User: The target is a bacterial toxin of the RelE/ParE family, from a type II toxin-antitoxin system, and the binder is an antibody Fv.

Target sequence: MIYQVKITPFANRASKKFSPEVKKAAKAALKELAKNPYLGKELQAELSGFWSYKFLRYRIIFKADTQKKAVIVWAVGHRRDIYEAFGGHLLSLSSED

Starting design: VH: QVQLQESGPGLVKPSETLSLTCTVSGFSISRTIWHWVRQAPGKGLEWLGVIDGDRDTEYNTPFTSRLTISVDTSKNQFSLKLSSVTAADTAVYYCARESFLVFDHWGQGTLVTVSS VL: EIVLTQSPDFQSVTPKEKVTITCRASQSVYFILHWYQQKPDQSPKLLIKHGTTLASGIPSRFSGSGSGTDFTLTINSLEAEDAATYYCQQALEYPLTFGQGTKLEIK

A model of the two together, with the target as the first chain:
């Protein structure tokens, strides 16, 4: 079953600034999430209910709507930038490979 | 602690340019996304536009010809200019910080009256 | 653009009552809907983010529910300080839009 991917303005603004290599990797990562959104890791604390998927040194922050078959991408960025975007509350993301 | 403060003239004549500055303290303006929102007296909230640390902008459709949002990273400020104002532009103007798609910090707001 | 329609526009309420405010979107916004409280002569304040998550420092009597096109803000036991105007806001796409507001007054 293939999920539809929806990209928010926040994620879209970040992705416009990626290199062509990173854009290609991000597109491939989103295709994998569309096939199986459970490939990510579920986040904790103030982001409980959100998921993270790793590609290169980047992260996709998303939430799946299983009833509407949609993967909603809240944020995409280098792991360091994702940490800063969430006010430093996601130390586990910044410490992953 | 993040604080936002709007400043600028409270009275602007019709056909002139409304100019406001939002001064940000406690957070680097280059790190996230900044918005202008206004509220006419007795009315609801209206999104005007957005700028990020790389100066990428987006404006609400009715304002694309009249609105300019800019950032000055050395002063940790972002600004709004709205040209050719009319009485319909009388409103309280707010600056706001976006974090993860939400407006988590707002300025106090400043009333701008457009009147002869 | 995505239109958000709140109901009711106005409600006069008694303290300790349960209050329900609705927001209907013209198309699905999934979970990307937020609620703000604005007291008279004050700037808006974030209450609920991402449909259901209580913002930091907001009393637990406030809750949010819903997804897609139909969202609800609930105040389980109204307090006098909750007299304010409440706005829903979507951030799925530009232009960002707000509901027209729901004003709560104390009887």
């Amino acid at each position: 079953m293939i999920y539809q991917v929806k990209i928010t303005p926040f994620a879209n603004r970040a992705s416009k600034k990626f290199s062509p290599e990173v854009k290609k990797a991000a597109k491939a990562a989103l295709k994998e999430l569309a096939k199986n959104p459970y490939l990510g890791k579920e986040l904790q604390a103030e982001l409980s209910g959100f998921w993270s998927y790793k590609f290169l040194r980047y992260r996709i922050i998303f939430k799946a709507d299983t009833q509407k078959k949609a993967v909603i991408v809240w944020a995409v960025g280098h792991r360091r930038d994702i940490y800063e975007a969430f006010g430093g509350h996601l130390l586990s993301l910044s410490s992953e490979d | 602690q993040v604080q936002l403060q709007e400043s600028g003239p409270g009275l602007v004549k019709p056909s002139e340019t409304l100019s406001l500055t939002c001064t940000v303290s406690g957070f680097s303006i280059s790190r996230t996304i900044w918005h202008w929102v206004r509220q006419a007296p007795g009315k609801g909230l209206e999104w005007l536009g957005v700028i990020d640390g790389d100066r990428d902008t987006e404006y609400n459709t009715p304002f694309t010809s009249r609105l300019t949002i800019s950032v000055d990273t050395s002063k940790n400020q972002f600004s709004l200019k709205l040209s050719s104002v009319t009485a319909a532009d009388t409103a309280v103007y707010y600056c706001a910080r976006e974090s993860f798609l939400v407006f988590d910090h707002w300025g106090q707001g400043t009333l701008v009256t457009v009147s002869s | 653009e995505i239109v958000l329609t709140q109901s009711p526009d106005f409600q006069s309420v008694t303290p300790k009552e349960k209050v329900t405010i609705t927001c209907r979107a013209s198309q699905s916004v999934y979970f990307i809907l937020h609620w703000y409280q604005q007291k008279p002569d004050q700037s808006p304040k974030l209450l609920i983010k991402h449909g259901t998550t209580l913002a930091s420092g907001i009393p637990s009597r406030f809750s949010g529910s819903g997804s897609g096109t139909d969202f609800t803000l609930t105040i389980n036991s109204l307090e006098a300080e909750d007299a304010a105007t409440y706005y829903c806001q979507q951030a799925l796409e530009y232009p960002l839009t707000f509901g027209q507001g729901t004003k709560l007054e104390i009887k």

What does the site look like?

Expert: It spans helices, strands and loops, mixing hydrophobic target residues such as Pro9, Phe10, Ile72 and Trp74 with charged ones such as Arg13, Lys17 and Asp65. Numbering is sequential along each chain. Every structure and binding outcome here is computed, not measured.

User: Does the VL Y30N variant retain less affinity than the starting design?

Expert: Yes, it is predicted to retain far less. In CDR-L1, Tyr30 lies against target Lys6, Lys68, Ala70 and Ile72. With asparagine, no reliable binding pose emerges, probably because a small polar group cannot cover that patch.

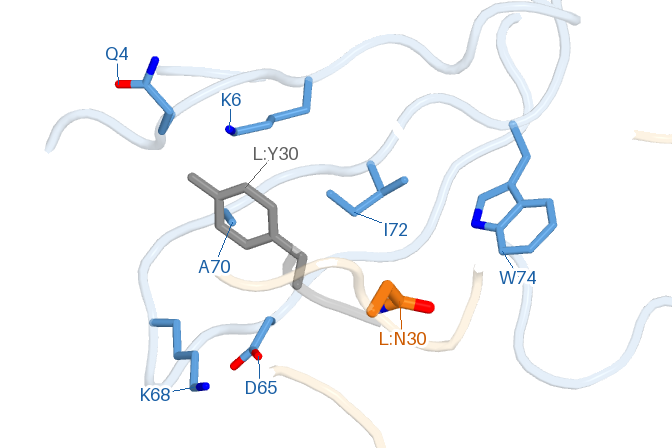
VL Y30N, with the old side chain gray, the new one orange, and target residues including Lys6, Lys68, Ala70 and Ile72 blue. These views use one predicted model apiece and draw its polar contacts as dashes; only those that persist from model to model count as bonds in the text.

User: Could VL Y94I give the binder a tighter hold?

Expert: No, the predicted hold is far looser. Tyr94 in CDR-L3 rests on target Pro9, whereas the variant cannot be placed with confidence. A flat ring may fit proline better than branched isoleucine does.

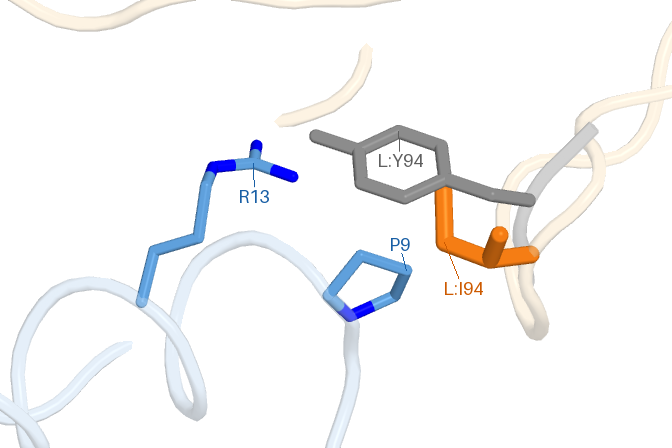
VL Y94I beside target Pro9 and Arg13.

User: Claim: the variant with VH D52K and E98V binds about as well as the running best. True or false?

Expert: False; its predicted binding is far worse. Asp52 in CDR-H2 forms salt bridges with target Arg13 and Lys17, while Glu98 in CDR-H3 only grazes target Phe10. The variant has no dependable pose. Repulsion of the new lysine is plausible, but the two effects cannot be separated.

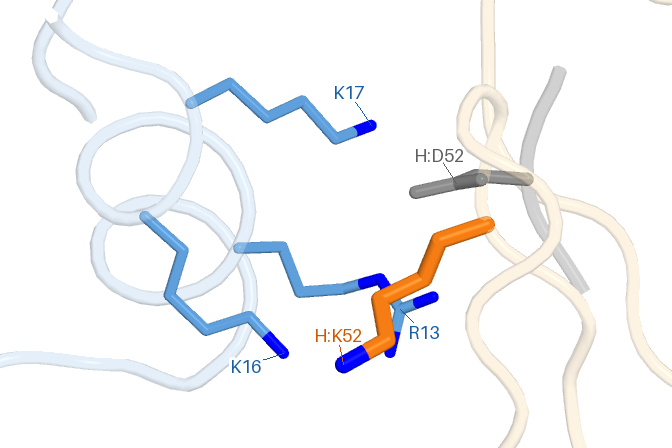
VH D52K, overlaid on the earlier design's pose, near target Arg13, Lys16 and Lys17.

User: Does the VH D56S variant retain less affinity?

Expert: Yes, far less in the prediction. Asp56 in CDR-H2 makes a backbone hydrogen bond to target Arg13, and with serine the pose is uncertain. Serine could in principle keep that bond, so the aspartate's charge or influence on loop shape may matter.

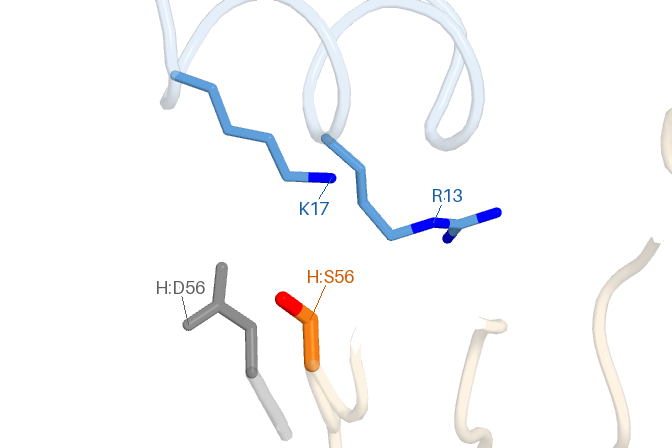
VH D56S near target Arg13 and Lys17.

User: Could VH S30R with VH E58D tighten the hold?

Expert: Yes, a tighter hold is predicted, and both changes carry forward. Position 30 in CDR-H1 has no stable target contact either way. In CDR-H2, Glu58 only brushes target Arg13, but Asp58 forms a salt bridge with it. The shorter acid may position its charge better, though neither change is tested alone.

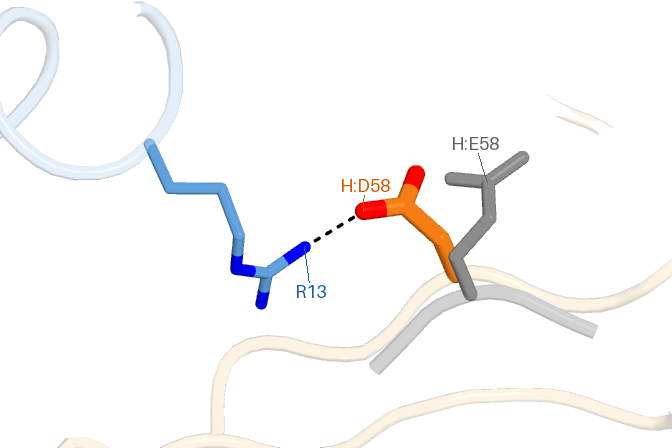
VH E58D beside target Arg13.

User: Claim: the VH V50K variant and the running best bind about equally. True or false?

Expert: False; the variant is expected to bind far worse. Val50 in CDR-H2 lightly touches target Arg13, and lysine leaves no convincing pose. A long, positive side chain probably crowds or repels that arginine.

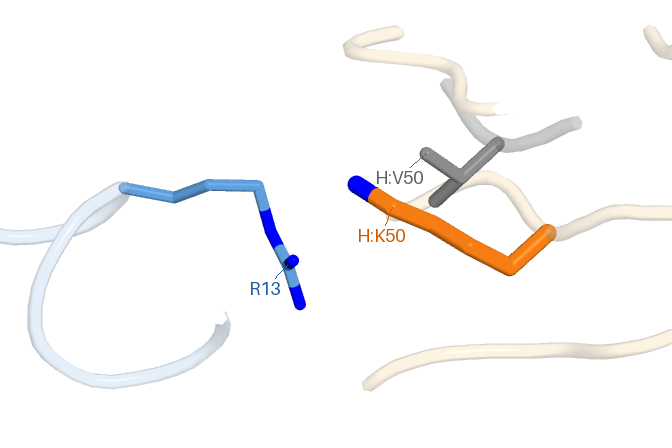
VH V50K beside target Arg13.

User: Does the VH R55H variant retain less affinity?

Expert: No, predicted affinity is about the same, so Arg55 stays. Neither side chain at this CDR-H2 position steadily contacts the target, which likely explains the tolerance.

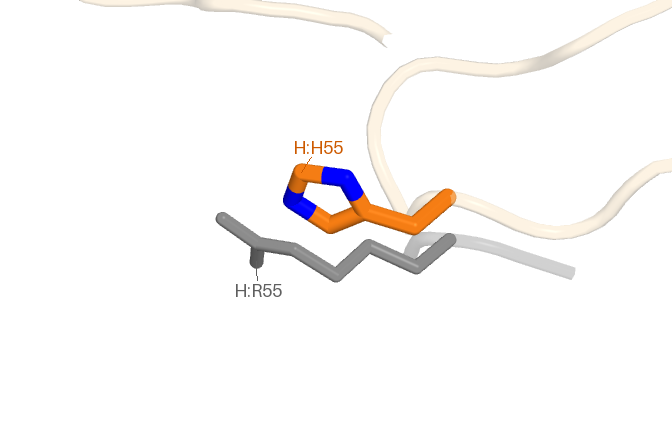
VH R55H, with no target residue close enough to draw.

User: Could VH D58E with VL Y94L give a tighter hold?

Expert: No, the computed hold is far looser. The changes replace both the aspartate paired with target Arg13 and the ring on target Pro9, and no trustworthy pose remains. Either or both could be responsible.

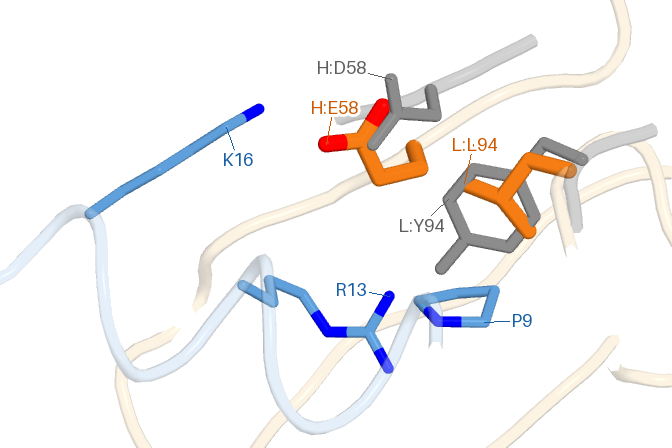
VL Y94L and VH D58E near target Pro9, Arg13 and Lys16.

User: Claim: the VL F31W variant and the running best bind about equally. True or false?

Expert: False; it is predicted to bind better and becomes the running best. Phe31 in CDR-L1 sits against target Lys63 and Trp74. Tryptophan keeps both and also reaches target Ala64 and Asp65. Its broader ring seems to outweigh a lost contact between VL Ile32 and target Ile72.

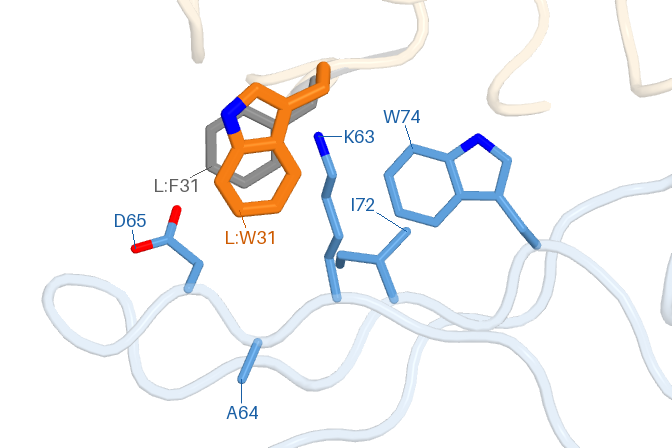
VL F31W among target Lys63, Ala64, Asp65, Ile72 and Trp74.

User: Does the VL E93S variant retain less affinity?

Expert: No, it retains about the same computed affinity, and Glu93 stays. Either residue at this CDR-L3 position merely skims target Pro9. VL Trp31 gains contact with target Ile72, without evident benefit.

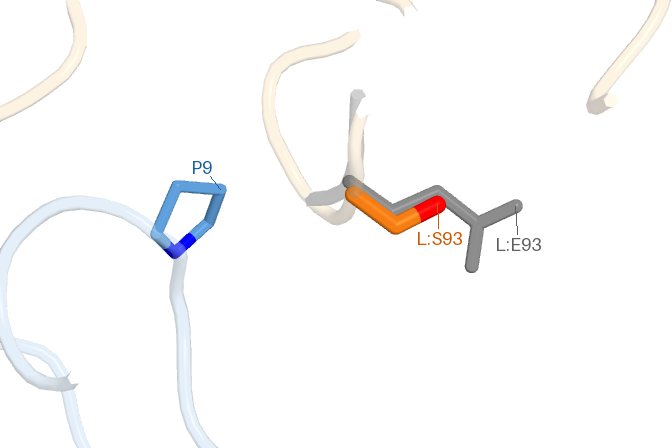
VL E93S beside target Pro9.

User: Could VH I33E with VL E93W strengthen the hold?

Expert: No, a far looser hold is expected. VH Ile33 in CDR-H1 presses against target Phe10 and Arg13, while VL Glu93 hardly reaches target Pro9. The variant's placement is unresolved. Burying a charge beside phenylalanine could be costly, but so could the bulky tryptophan.

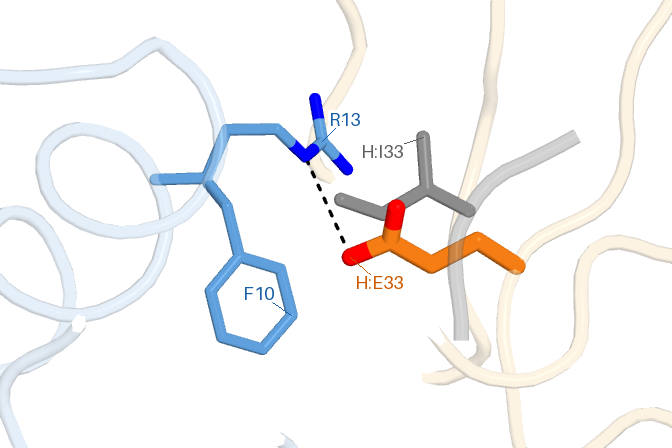
VH I33E near target Phe10 and Arg13.

User: Claim: the VL I32V variant and the running best bind about equally. True or false?

Expert: False; modelled binding improves, and Val32 is kept. Both residues at this CDR-L1 position lean on target Trp74, so the contacts do not explain the gain. Perhaps the smaller valine fits more easily beside VL Trp31.

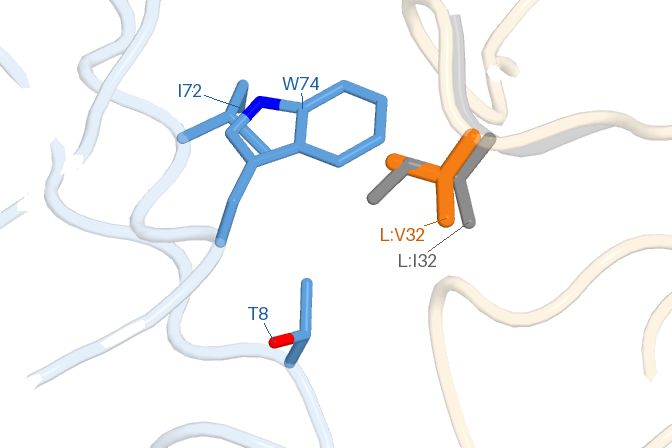
VL I32V near target Thr8, Ile72 and Trp74.

User: Does the VH E98Y variant retain less affinity?

Expert: Yes, it is predicted to retain less. Glu98 scarcely meets target Phe10, whereas tyrosine packs against it, so added contact is no guarantee of improvement. The cause is unclear, though the ring might disturb CDR-H3.

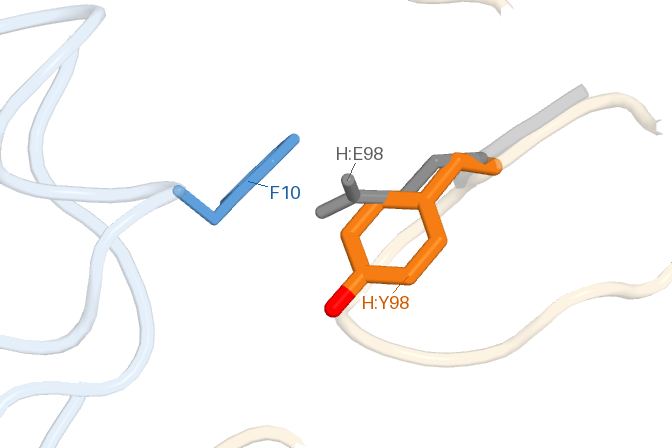
VH E98Y beside target Phe10.

User: Could the reversal VL W31F give a tighter hold?

Expert: No, the modelled hold is looser. Phenylalanine keeps target Lys63, Asp65 and Trp74 but loses Ala64. Elsewhere, VH Arg31 loses its salt bridge to target Glu84, and VH Ile33 its packing on target Arg13. The larger ring may help seat the whole Fv.

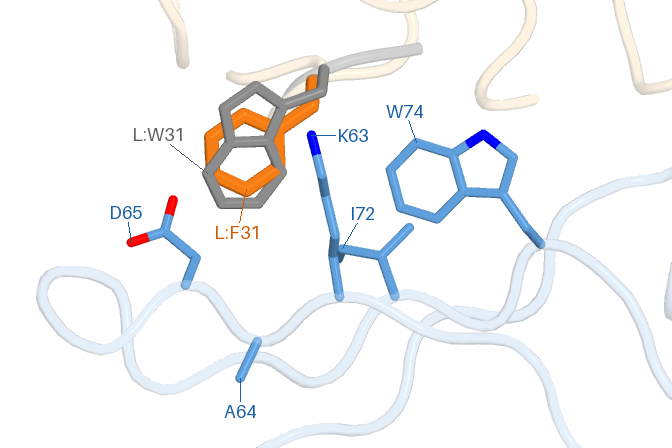
VL W31F among target Lys63, Ala64, Asp65, Ile72 and Trp74.

User: Claim: the VL Y94R variant and the running best bind about equally. True or false?

Expert: False; predicted binding is far worse. Tyr94 now both touches target Pro9 and hydrogen-bonds to target Arg13, and arginine keeps only the proline contact. VH Asp56 and Asp58 also lose their bonds to Arg13, and VH Ile33 comes off target Phe10. An extra positive charge probably unsettles this network.

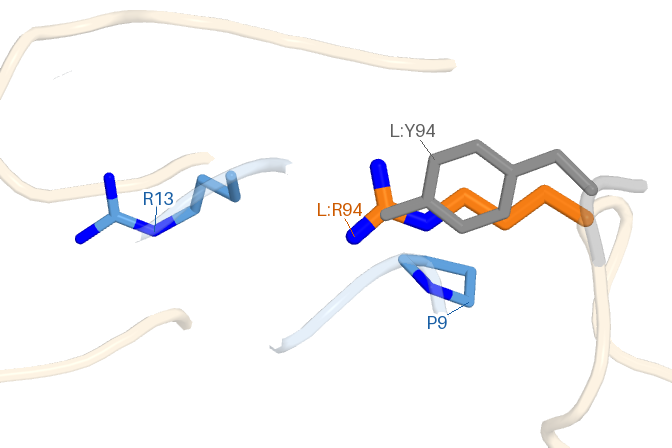
VL Y94R beside target Pro9 and Arg13.

User: Which design is best overall?

Expert: The one carrying VH S30R and E58D with VL F31W and I32V. It is predicted to bind far better than the start, with a confidently modelled interface.

Final design: VH: QVQLQESGPGLVKPSETLSLTCTVSGFSIRRTIWHWVRQAPGKGLEWLGVIDGDRDTDYNTPFTSRLTISVDTSKNQFSLKLSSVTAADTAVYYCARESFLVFDHWGQGTLVTVSS VL: EIVLTQSPDFQSVTPKEKVTITCRASQSVYWVLHWYQQKPDQSPKLLIKHGTTLASGIPSRFSGSGSGTDFTLTINSLEAEDAATYYCQQALEYPLTFGQGTKLEIK

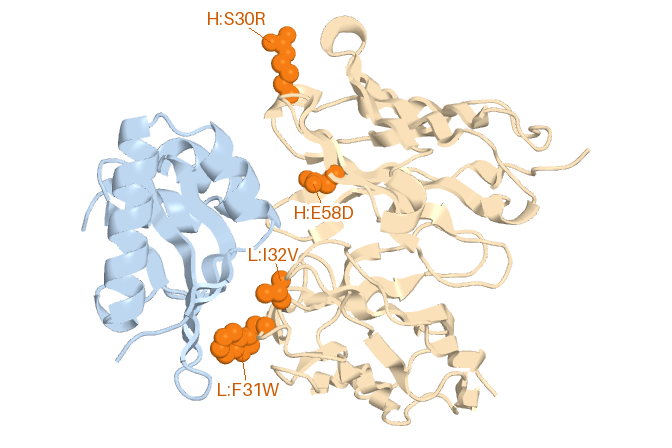
The final complex, with the target pale blue, the binder pale orange and side chains that differ from the start as orange spheres.

User: What does this target want from a binder?

Expert: The predictions favor aspartates at VH 52, 54, 56 and 58, facing target Arg13 and Lys17, with nonpolar VH Ile33 and Val50 against Arg13. They also favor tyrosine at VL 30 over target Ala70 and Ile72, tyrosine at VL 94 by target Pro9 and Arg13, and a broad VL Trp31 with a compact Val32 on target Trp74. VH Phe100 and Leu101 cover target Phe10 and Trp74, though no variant tests them.

They disfavor new positive charges near target Arg13, swapping either VL tyrosine for a nonaromatic residue, shrinking the ring at VL 31, and placing tyrosine at VH 98.